Antibody variants against 5-hydroxyisourate hydrolase

The binder, an antibody Fv, covers a stretch of beta strands on 5-hydroxyisourate hydrolase, along with nearby loops and one side of a helix. This surface mixes hydrophobic side chains with charged ones.

Target sequence: MAGRLTTHVLDTAQGRPAAKLVISLWRLEGSDRRHLKTVKTNEDGRTGEPLLAAEEMQSGTYELLFAIGTYFIEQGLTGAPAPFLDEVPVRFRIADVNAHYHVPLLTSPWAYSTYRGS

Starting design: VH: EVQLVESGGGLVQPGGSLRLSCAASGFTFSSHYMNWVRQAPGKGLEWVGQIFTSVVSYTTHYAESVKGRFTISRDDSKNSLYLQMNSLKTEDTAVYYCARLSLKTLDFDYWGQGTTVTVSS VL: DIVMTQTPLSLSVTPGQPASISCKSSQSFSSGYTVLFFNWVLQKPGQSPQRLIYESSERASGVPDRFSGSGSGTDFTLKISRVEAEDVGVYYCMQVYRKTTFGQGTKLEIK

Structure prediction before any mutation:
């Protein structure tokens, strides 16, 4: 399969996929930030389709922004007035447009991990 | 209870400037993307622009009709959204609404009552 | 910019009868996920706009079940199974995928 960008969000506080969590994708161009798209995770904590399909792949610096604060407030795990983790940015580079970049998030209300998966 | 209250509307001549405010209460303002939407007399809704949160350096997006003339800003410590309007034209005459984007539902879940701007000589 | 085209622009309905409003986007927002960014807004006479339906088919809190939304790809529909007097107003479709845009509005009146 040609190159693509994908993600997967796991709710480690509840031991399940984070469904209906809002993710935005940004491309960094010098000092500017360009918003590319916004999606929601499905019931499996995935986007259903790639965040970038093969024809959309371009080299450069990207950021995924995960709205985990809103998610955990809805889940009843984070209270008012403001969540500790709110929007979580993950910055990464795409160098090889023919490669698969899988950038998942493991998250709880107070901690997250990310890595390049496969 | 979530509330959004616009203010600062009025009568201004073409080429003039005006600053609108939107006071927010009842929610964590700093965690929400905020929007301005306008409605000319007898016309439909027209999106003016959006401001994101501090995580993306308060990035702003604008409709082409206002780009370069209008500036959206926010002060999270005062729970306030602003619209600075410069080089006003008669076609900018409208009721201006602030609206909150829900990051749960991806719709405008709360709207203010609006403030009226009239650009006329 | 994504153009949202509503039909009809005006609708006059006898109380108790159904109504249907169509909205078409000029492009799909991404393969298979346009429904997540498609919304309906209602503006009653003399009032501010208010949310009606989000994610193409989910009724906002307090919206009666006689309202339903559907659609996929670029074609979306709002239906009212039995129109009541309180339903008068202007209905807008909107998208939030890229720089929010609204349809032209459909004015619903009782005849």
């Amino acid at each position: 399969m040609a190159g693509r960008l994908t993600t997967h969000v796991l709710d480690t506080a509840q031991g399940r996929p984070a469904a209906k969590l809002v993710i935005s994708l940004w491309r960094l161009e010098g000092s500017d930030r360009r918003h590319l798209k916004t999606v929601k995770t499905n019931e499996d904590g995935r986007t259903g389709e790639p965040l970038l399909a093969a024809e959309e792949m371009q080299s450069g610096t990207y950021e995924l922004l995960f709205a985990i604060g809103t998610y955990f407030i809805e889940q009843g795990l984070t209270g008012a007035p403001a969540p500790f983790l709110d929007e979580v940015p993950v910055r990464f580079r795409i160098a090889d447009v023919n490669a698969h970049y899988h950038v998942p998030l493991l998250t709880s209300p107070w901690a997250y991990s990310t890595y390049r998966g496969s | 209870e979530v509330q959004l209250v616009e203010s600062g509307g009025g009568l201004v001549q073409p080429g003039g400037s005006l600053r609108l405010s939107c006071a927010a209460s009842g929610f964590t303002f700093s965690s929400h993307y905020m929007n301005w939407v306008r409605q000319a007399p007898g016309k439909g809704l027209e999106w003016v622009g959006q401001i994101f949160t501090s995580v993306v350096s308060y990035t702003t997006h604008y409709a082409e009709s206002v780009k370069g003339r209008f500036t959206i800003s926010r002060d999270d410590s005062k729970n306030s959204l602003y619209l600075q309007m410069n080089s006003l034209k008669t076609e900018d005459t409208a009721v201006y609404y602030c609206a909150r984007l829900s990051l749960k539902t991806l719709d405008f879940d709360y709207w203010g009552q609006g403030t009226t701007v009239t650009v006329s000589s | 910019d994504i153009v949202m085209t509503q039909t009809p622009l005006s609708l006059s309905v006898t109380p108790g009868q159904p109504a249907s409003i169509s909205c078409k986007s000029s492009q799909s927002f991404s393969s298979g996920y346009t429904v997540l960014f498609f919304n309906w807004v209602l503006q009653k006479p003399g009032q501010s706009p208010q949310r009606l339906i989000y994610e193409s088919s989910e009724r906002a809190s307090g919206v009666p079940d006689r309202f339903s939304g559907s659609g996929s790809g670029t074609d979306f529909t709002l239906k009212i199974s039995r129109v009541e007097a309180e339903d008068v107003g202007v209905y807008y479709c909107m998208q939030v995928y890229r720089k929010t845009t609204f349809g032209q509005g459909t004015k619903l009146e009782i005849k």

All structures and outcomes here are computed predictions about the interface, and none is measured. Numbering runs sequentially along each chain and follows no antibody scheme. Binder residues are marked heavy or light, and unmarked residues belong to the target.

Problem 1. Heavy Tyr33, in CDR-H1, hydrogen-bonds to Glu87 and rests against it. Is predicted binding to the target enhanced by the heavy Y33D variant?

Solution. No, greatly diminished. The variant cannot be placed on the target with confidence. Aspartate removes the ring and brings a negative charge toward Glu87, so lost packing and repulsion are both plausible causes. The starting design stays.

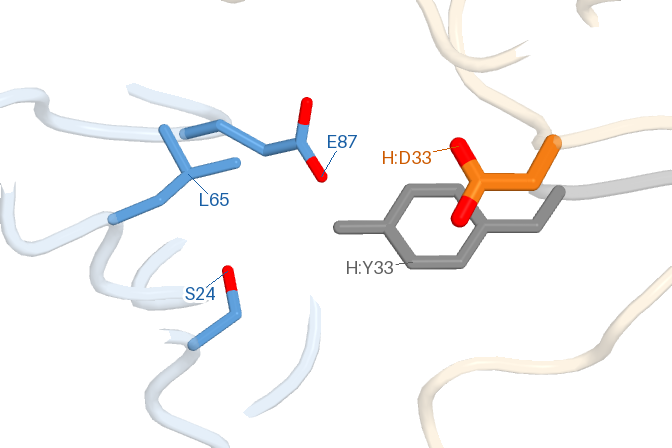
Heavy Y33D near Ser24, Leu65 and Glu87, with the old side chain gray, the new one orange and target residues blue. Each close-up shows one of several predicted models, with close polar atoms joined by dashes; the text goes by what most predictions agree on, which may be fewer bonds.

Problem 2. Histidine offers a different ring in place of heavy Tyr33, the partner of Glu87. Will heavy Y33H let the binder engage the target more strongly in the prediction?

Solution. No, far less strongly, and the change is dropped. Again no reliable binding arrangement emerges. A ring alone seems insufficient, perhaps because histidine lacks the reach of tyrosine and its hydroxyl.

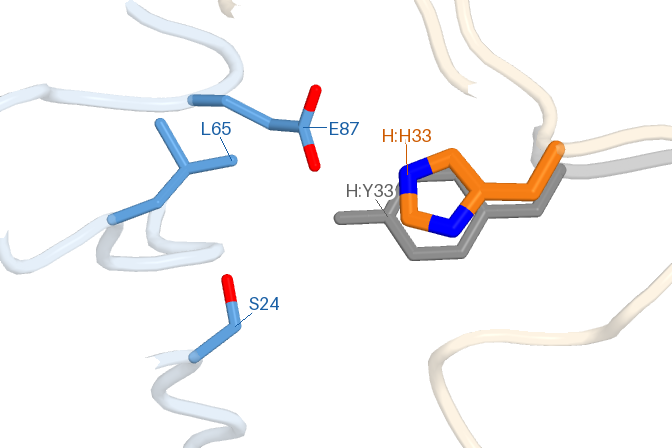
Heavy Y33H with Ser24, Leu65 and Glu87 of the target.

Problem 3. Heavy Thr59, in CDR-H2, lies against Trp26. How would you describe the expected impact of heavy T59E on binding?

Solution. Strongly negative, most likely, so the starting design remains. The modelled complex is too uncertain to show contacts. A long, charged side chain may fit poorly where compact threonine meets the tryptophan ring.

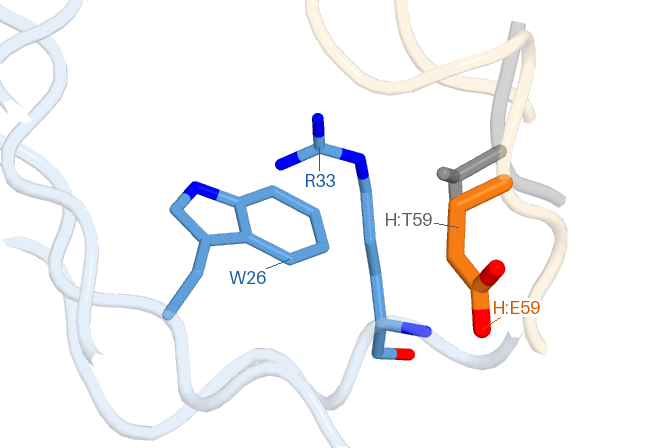
Heavy T59E beside Trp26 and Arg33 of the target.

Problem 4. Heavy Lys104, in CDR-H3, lies along Glu74 and forms a salt bridge with it, while its backbone hydrogen-bonds to Lys40. Does heavy K104F represent an improvement in predicted binding?

Solution. Yes, a large improvement, and this becomes the best design so far. Phenylalanine gives up the salt bridge but keeps the backbone bond and the packing against Glu74. Elsewhere, light Ser31 gains a hydrogen bond to Glu49, and light Tyr33 trades contact with Gly48 for Val39. An exposed salt bridge is often worth little, and a ring may cover this helix better than flexible lysine does.

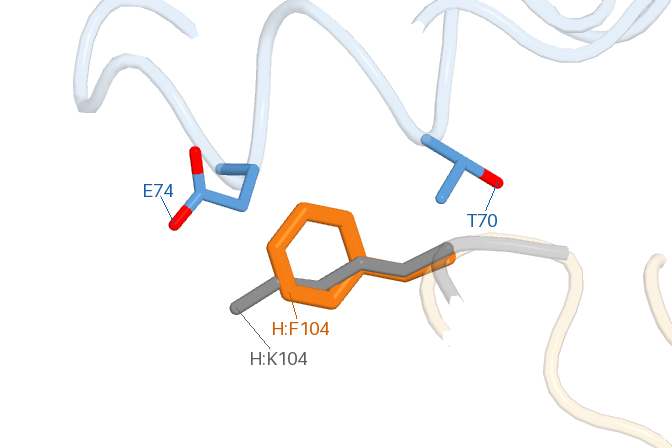
Heavy K104F next to Thr70 and Glu74 of the target.

Problem 5. Heavy Phe104 meets Lys40 and Glu74. Light Tyr33, in CDR-L1, touches Val39 and Thr47 and hydrogen-bonds to the Thr47 backbone. Is computed binding enhanced by the heavy F104P/light Y33W variant?

Solution. No, sharply diminished, and neither change is kept. No dependable complex is predicted. Proline restricts the backbone and has no amide hydrogen, while tryptophan may crowd the light-chain contact. Either could be responsible.

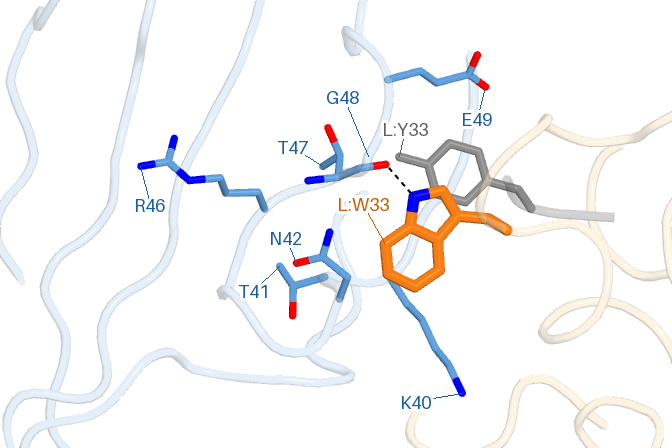
Light Y33W among target residues including Lys40, Thr47, Gly48 and Glu49.

Problem 6. Heavy Ser31, in CDR-H1, hydrogen-bonds to Asp86, and heavy Phe104 contacts Lys40 and Glu74. Is heavy S31K/F104Y expected to let the binder engage the target more strongly?

Solution. No, much less strongly, so the pair is set aside. Heavy Lys31 touches Asp86 with no hydrogen bond or salt bridge. Heavy Tyr104 keeps the backbone bond and lies against Lys20, Thr70 and Glu74. The light chain gains some contacts, but light Arg98 loses its bond to the Leu36 backbone. The lost bonds or a partly buried tyrosine hydroxyl may be costly, though this step cannot separate the two changes.

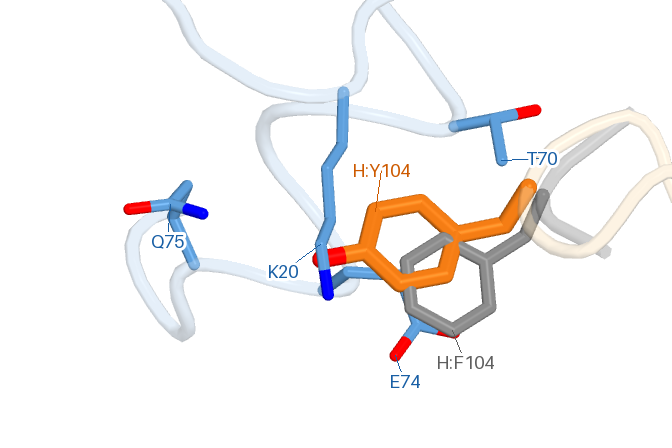
Heavy F104Y with Lys20, Thr70, Glu74 and Gln75 of the target.

Problem 7. Heavy Leu103, in CDR-H3, sits against Ala67, and light Gly32, in CDR-L1, just grazes Glu49. How would you describe the impact of heavy L103T/light G32Y on modelled binding?

Solution. Very negative, most likely, and both changes are discarded. Heavy Thr103 only brushes Val22, Ala67 and Thr70. Light Tyr32 reaches Asn42 and light Glu55 pairs with Lys20, but light Ser31 and light Arg98 each lose a hydrogen bond. Thinner hydrophobic packing could explain the result, as could the loss of glycine's flexibility.

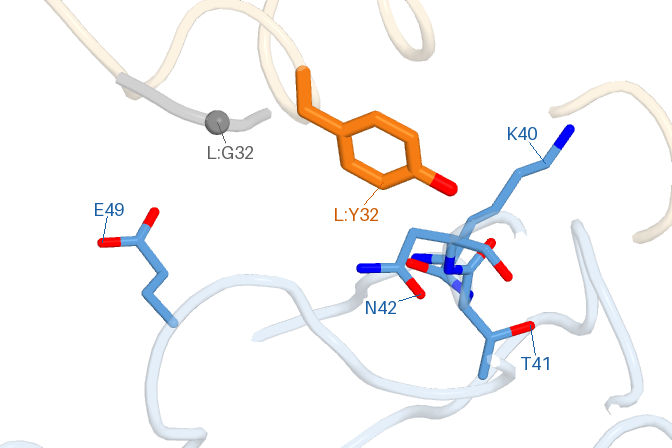
Light G32Y near Lys40, Thr41, Asn42 and Glu49 of the target.

Problem 8. Heavy Leu101, in CDR-H3, makes no consistent contact with the target. Does heavy L101Y represent an improvement in computed binding?

Solution. Yes, an improvement, and it joins heavy K104F in the best design so far. The tyrosine has no lasting target contact either. Heavy Leu103 now touches Glu87, while heavy His61 leaves His35. Direct contacts do not explain the gain, although the ring might help shape the loop.

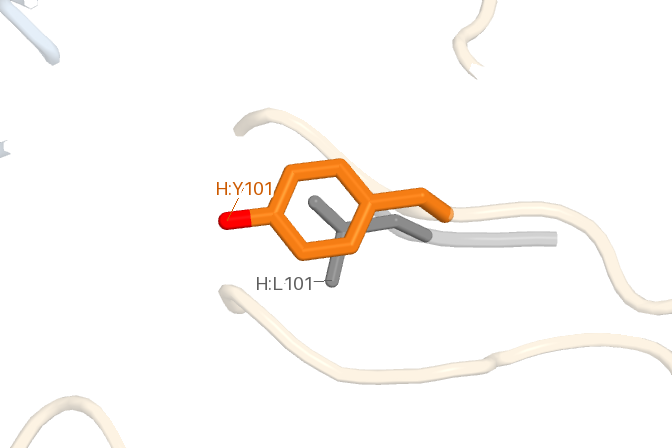
Heavy L101Y, with no target residue close enough to be drawn.

Problem 9. Heavy Thr59 rests on Trp26, and heavy Phe104 contacts Lys40 and Glu74. Is predicted binding enhanced by the heavy T59L/F104I variant?

Solution. No, greatly diminished, and the best design so far stands. The variant finds no convincing position on the target. Leucine may be too bulky beside Trp26, or branched isoleucine may substitute poorly for a flat ring. Their separate effects are unknown.

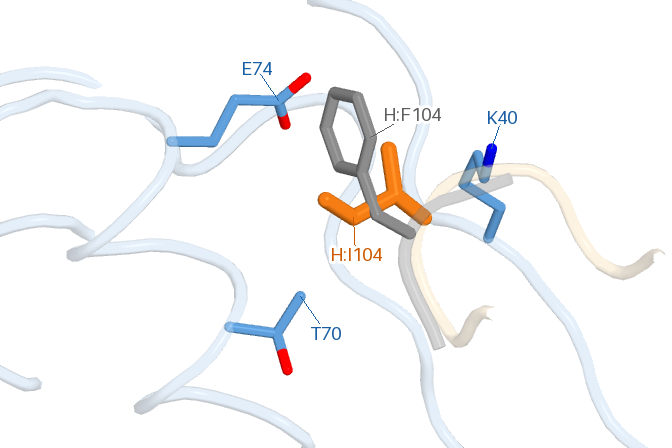
Heavy F104I with Lys40, Thr70 and Glu74 of the target.

Problem 10. Light Leu36, in CDR-L1, leans on Lys40. Will light L36R let the modelled binder engage the target more strongly?

Solution. No, far less strongly, so leucine stays. The placement of the binder becomes uncertain. Leucine can cover the hydrocarbon part of a lysine, whereas arginine probably repels Lys40 and may disturb its salt bridge with light Glu55.

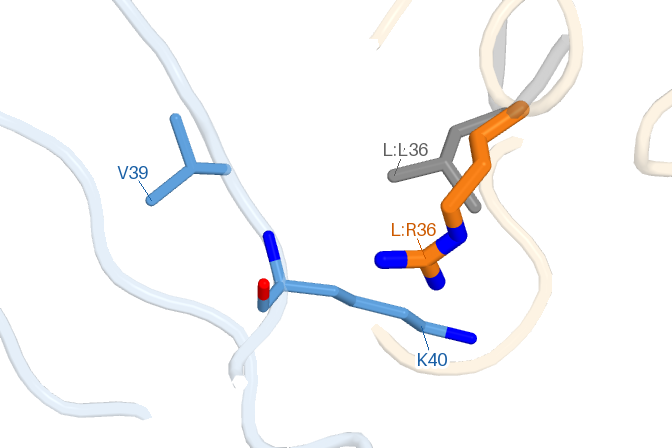
Light L36R laid onto the earlier design's pose, beside Val39 and Lys40 of the target.

Problem 11. Heavy Thr28, in CDR-H1, hydrogen-bonds to the Pro81 backbone. Light Tyr33 touches Val39 and bonds to the Thr47 backbone. How would you describe the predicted impact of heavy T28Y/light Y33N on binding?

Solution. Positive, most likely, and both changes are carried forward. Heavy Tyr28 keeps the bond to Pro81 and adds packing against Pro81 and Ala82, while heavy Val56 gains contact with Leu65. Light Asn33 has no regular partner on the target. Aromatic rings often sit well on proline, which may offset the lost light-chain contacts, but neither change can be credited alone.

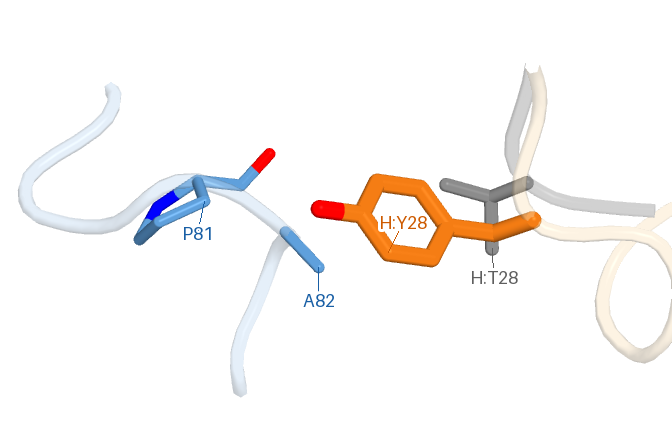
Heavy T28Y beside Pro81 and Ala82 of the target.

Problem 12. Heavy Thr59 still lies against Trp26. Does heavy T59R represent an improvement in expected binding?

Solution. No, a regression, and threonine is retained. Arginine keeps the contact with Trp26 and adds a salt bridge to Asp32 and a hydrogen bond to the Arg33 backbone, so the contacts do not explain the decline. Taken with the glutamate and leucine variants, the result suggests that this position prefers a short side chain.

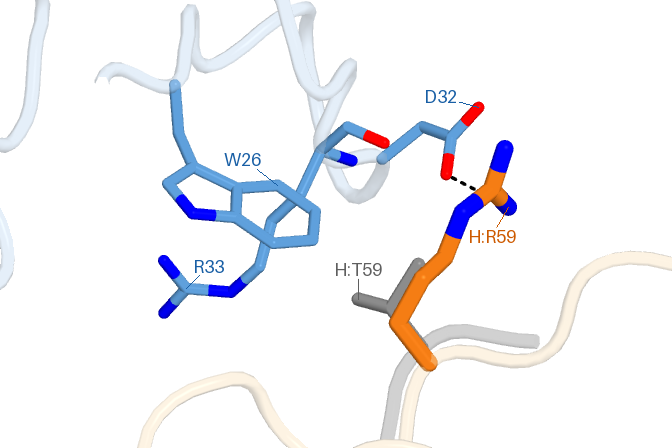
Heavy T59R with Trp26, Asp32 and Arg33 of the target.

Problem 13. Heavy Leu106, in CDR-H3, nestles against Val22 and Lys40. Is modelled binding enhanced by the heavy L106Y variant?

Solution. No, severely diminished, and the change is not kept. The prediction yields no trustworthy complex. The space over these strands probably accommodates leucine better than a longer, rigid ring with a polar tip.

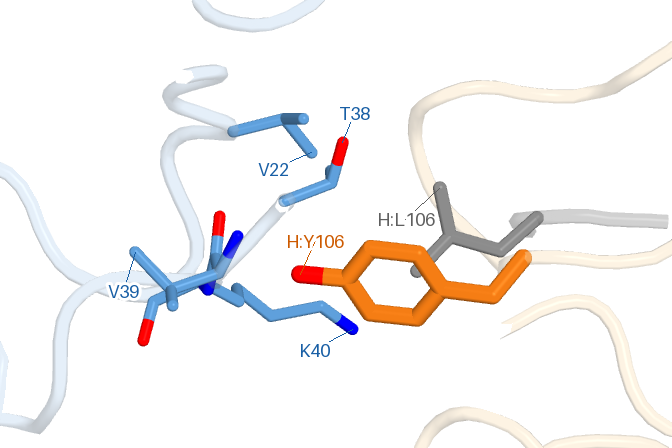
Heavy L106Y near Val22, Thr38, Val39 and Lys40 of the target.

Problem 14. Heavy Tyr33 continues to touch Glu87 and hydrogen-bond to it. Is heavy Y33R predicted to let the binder engage the target more strongly?

Solution. No, less strongly, so tyrosine stays. Despite its positive charge, arginine forms no salt bridge and merely skims Ser24, Thr38 and Glu87. Heavy Val55 gains contact with Glu87, while heavy Val56 loses Leu65. All three replacements suggest that the shape and hydroxyl of tyrosine matter more here than charge.

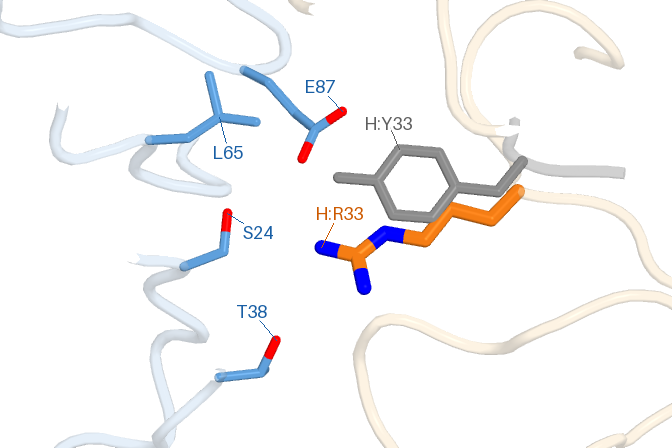
Heavy Y33R with Ser24, Thr38, Leu65 and Glu87 of the target.

The best design overall comes from step 11 and carries heavy T28Y/L101Y/K104F with light Y33N. It is predicted to bind far better than the starting design, and its interface is modelled with confidence.

Final design: VH: EVQLVESGGGLVQPGGSLRLSCAASGFYFSSHYMNWVRQAPGKGLEWVGQIFTSVVSYTTHYAESVKGRFTISRDDSKNSLYLQMNSLKTEDTAVYYCARYSLFTLDFDYWGQGTTVTVSS VL: DIVMTQTPLSLSVTPGQPASISCKSSQSFSSGNTVLFFNWVLQKPGQSPQRLIYESSERASGVPDRFSGSGSGTDFTLKISRVEAEDVGVYYCMQVYRKTTFGQGTKLEIK

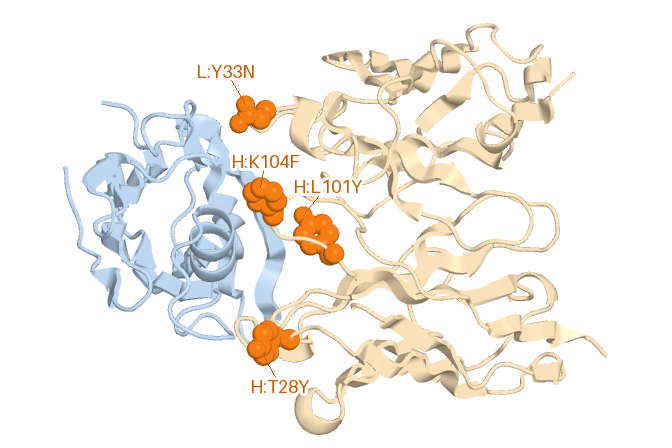
The whole final complex, with the target pale blue, the binder pale orange and the side chains that differ from the start as orange spheres.

The predictions favor an interface carried mainly by uncharged heavy-chain residues. Heavy Tyr33 and heavy Thr53 offer hydroxyls to Glu87. Heavy Phe52, heavy Val56 and a compact heavy Thr59 gather around Trp26, and heavy Val55 covers Leu65 and Pro89. Leucines suit heavy positions 103 and 106, over Ala67 and Val22 respectively. Phenylalanine at heavy 104, against Thr70 and Glu74, gives the clearest single gain. Tyrosine is favored at heavy 101, apparently indirectly, and at heavy 28 when paired with light Asn33. On the light chain, the favored design sets light Phe37 against Thr38 and meets Lys40 with nonpolar light Leu36 and acidic light Glu55.

The predictions argue against replacing heavy Tyr33, lengthening heavy Thr59, putting a bulky ring at heavy 106 or bringing positive charge to light 36. They also give no automatic reward for extra salt bridges, since on this surface a close fit appears to count for more than added charge pairs.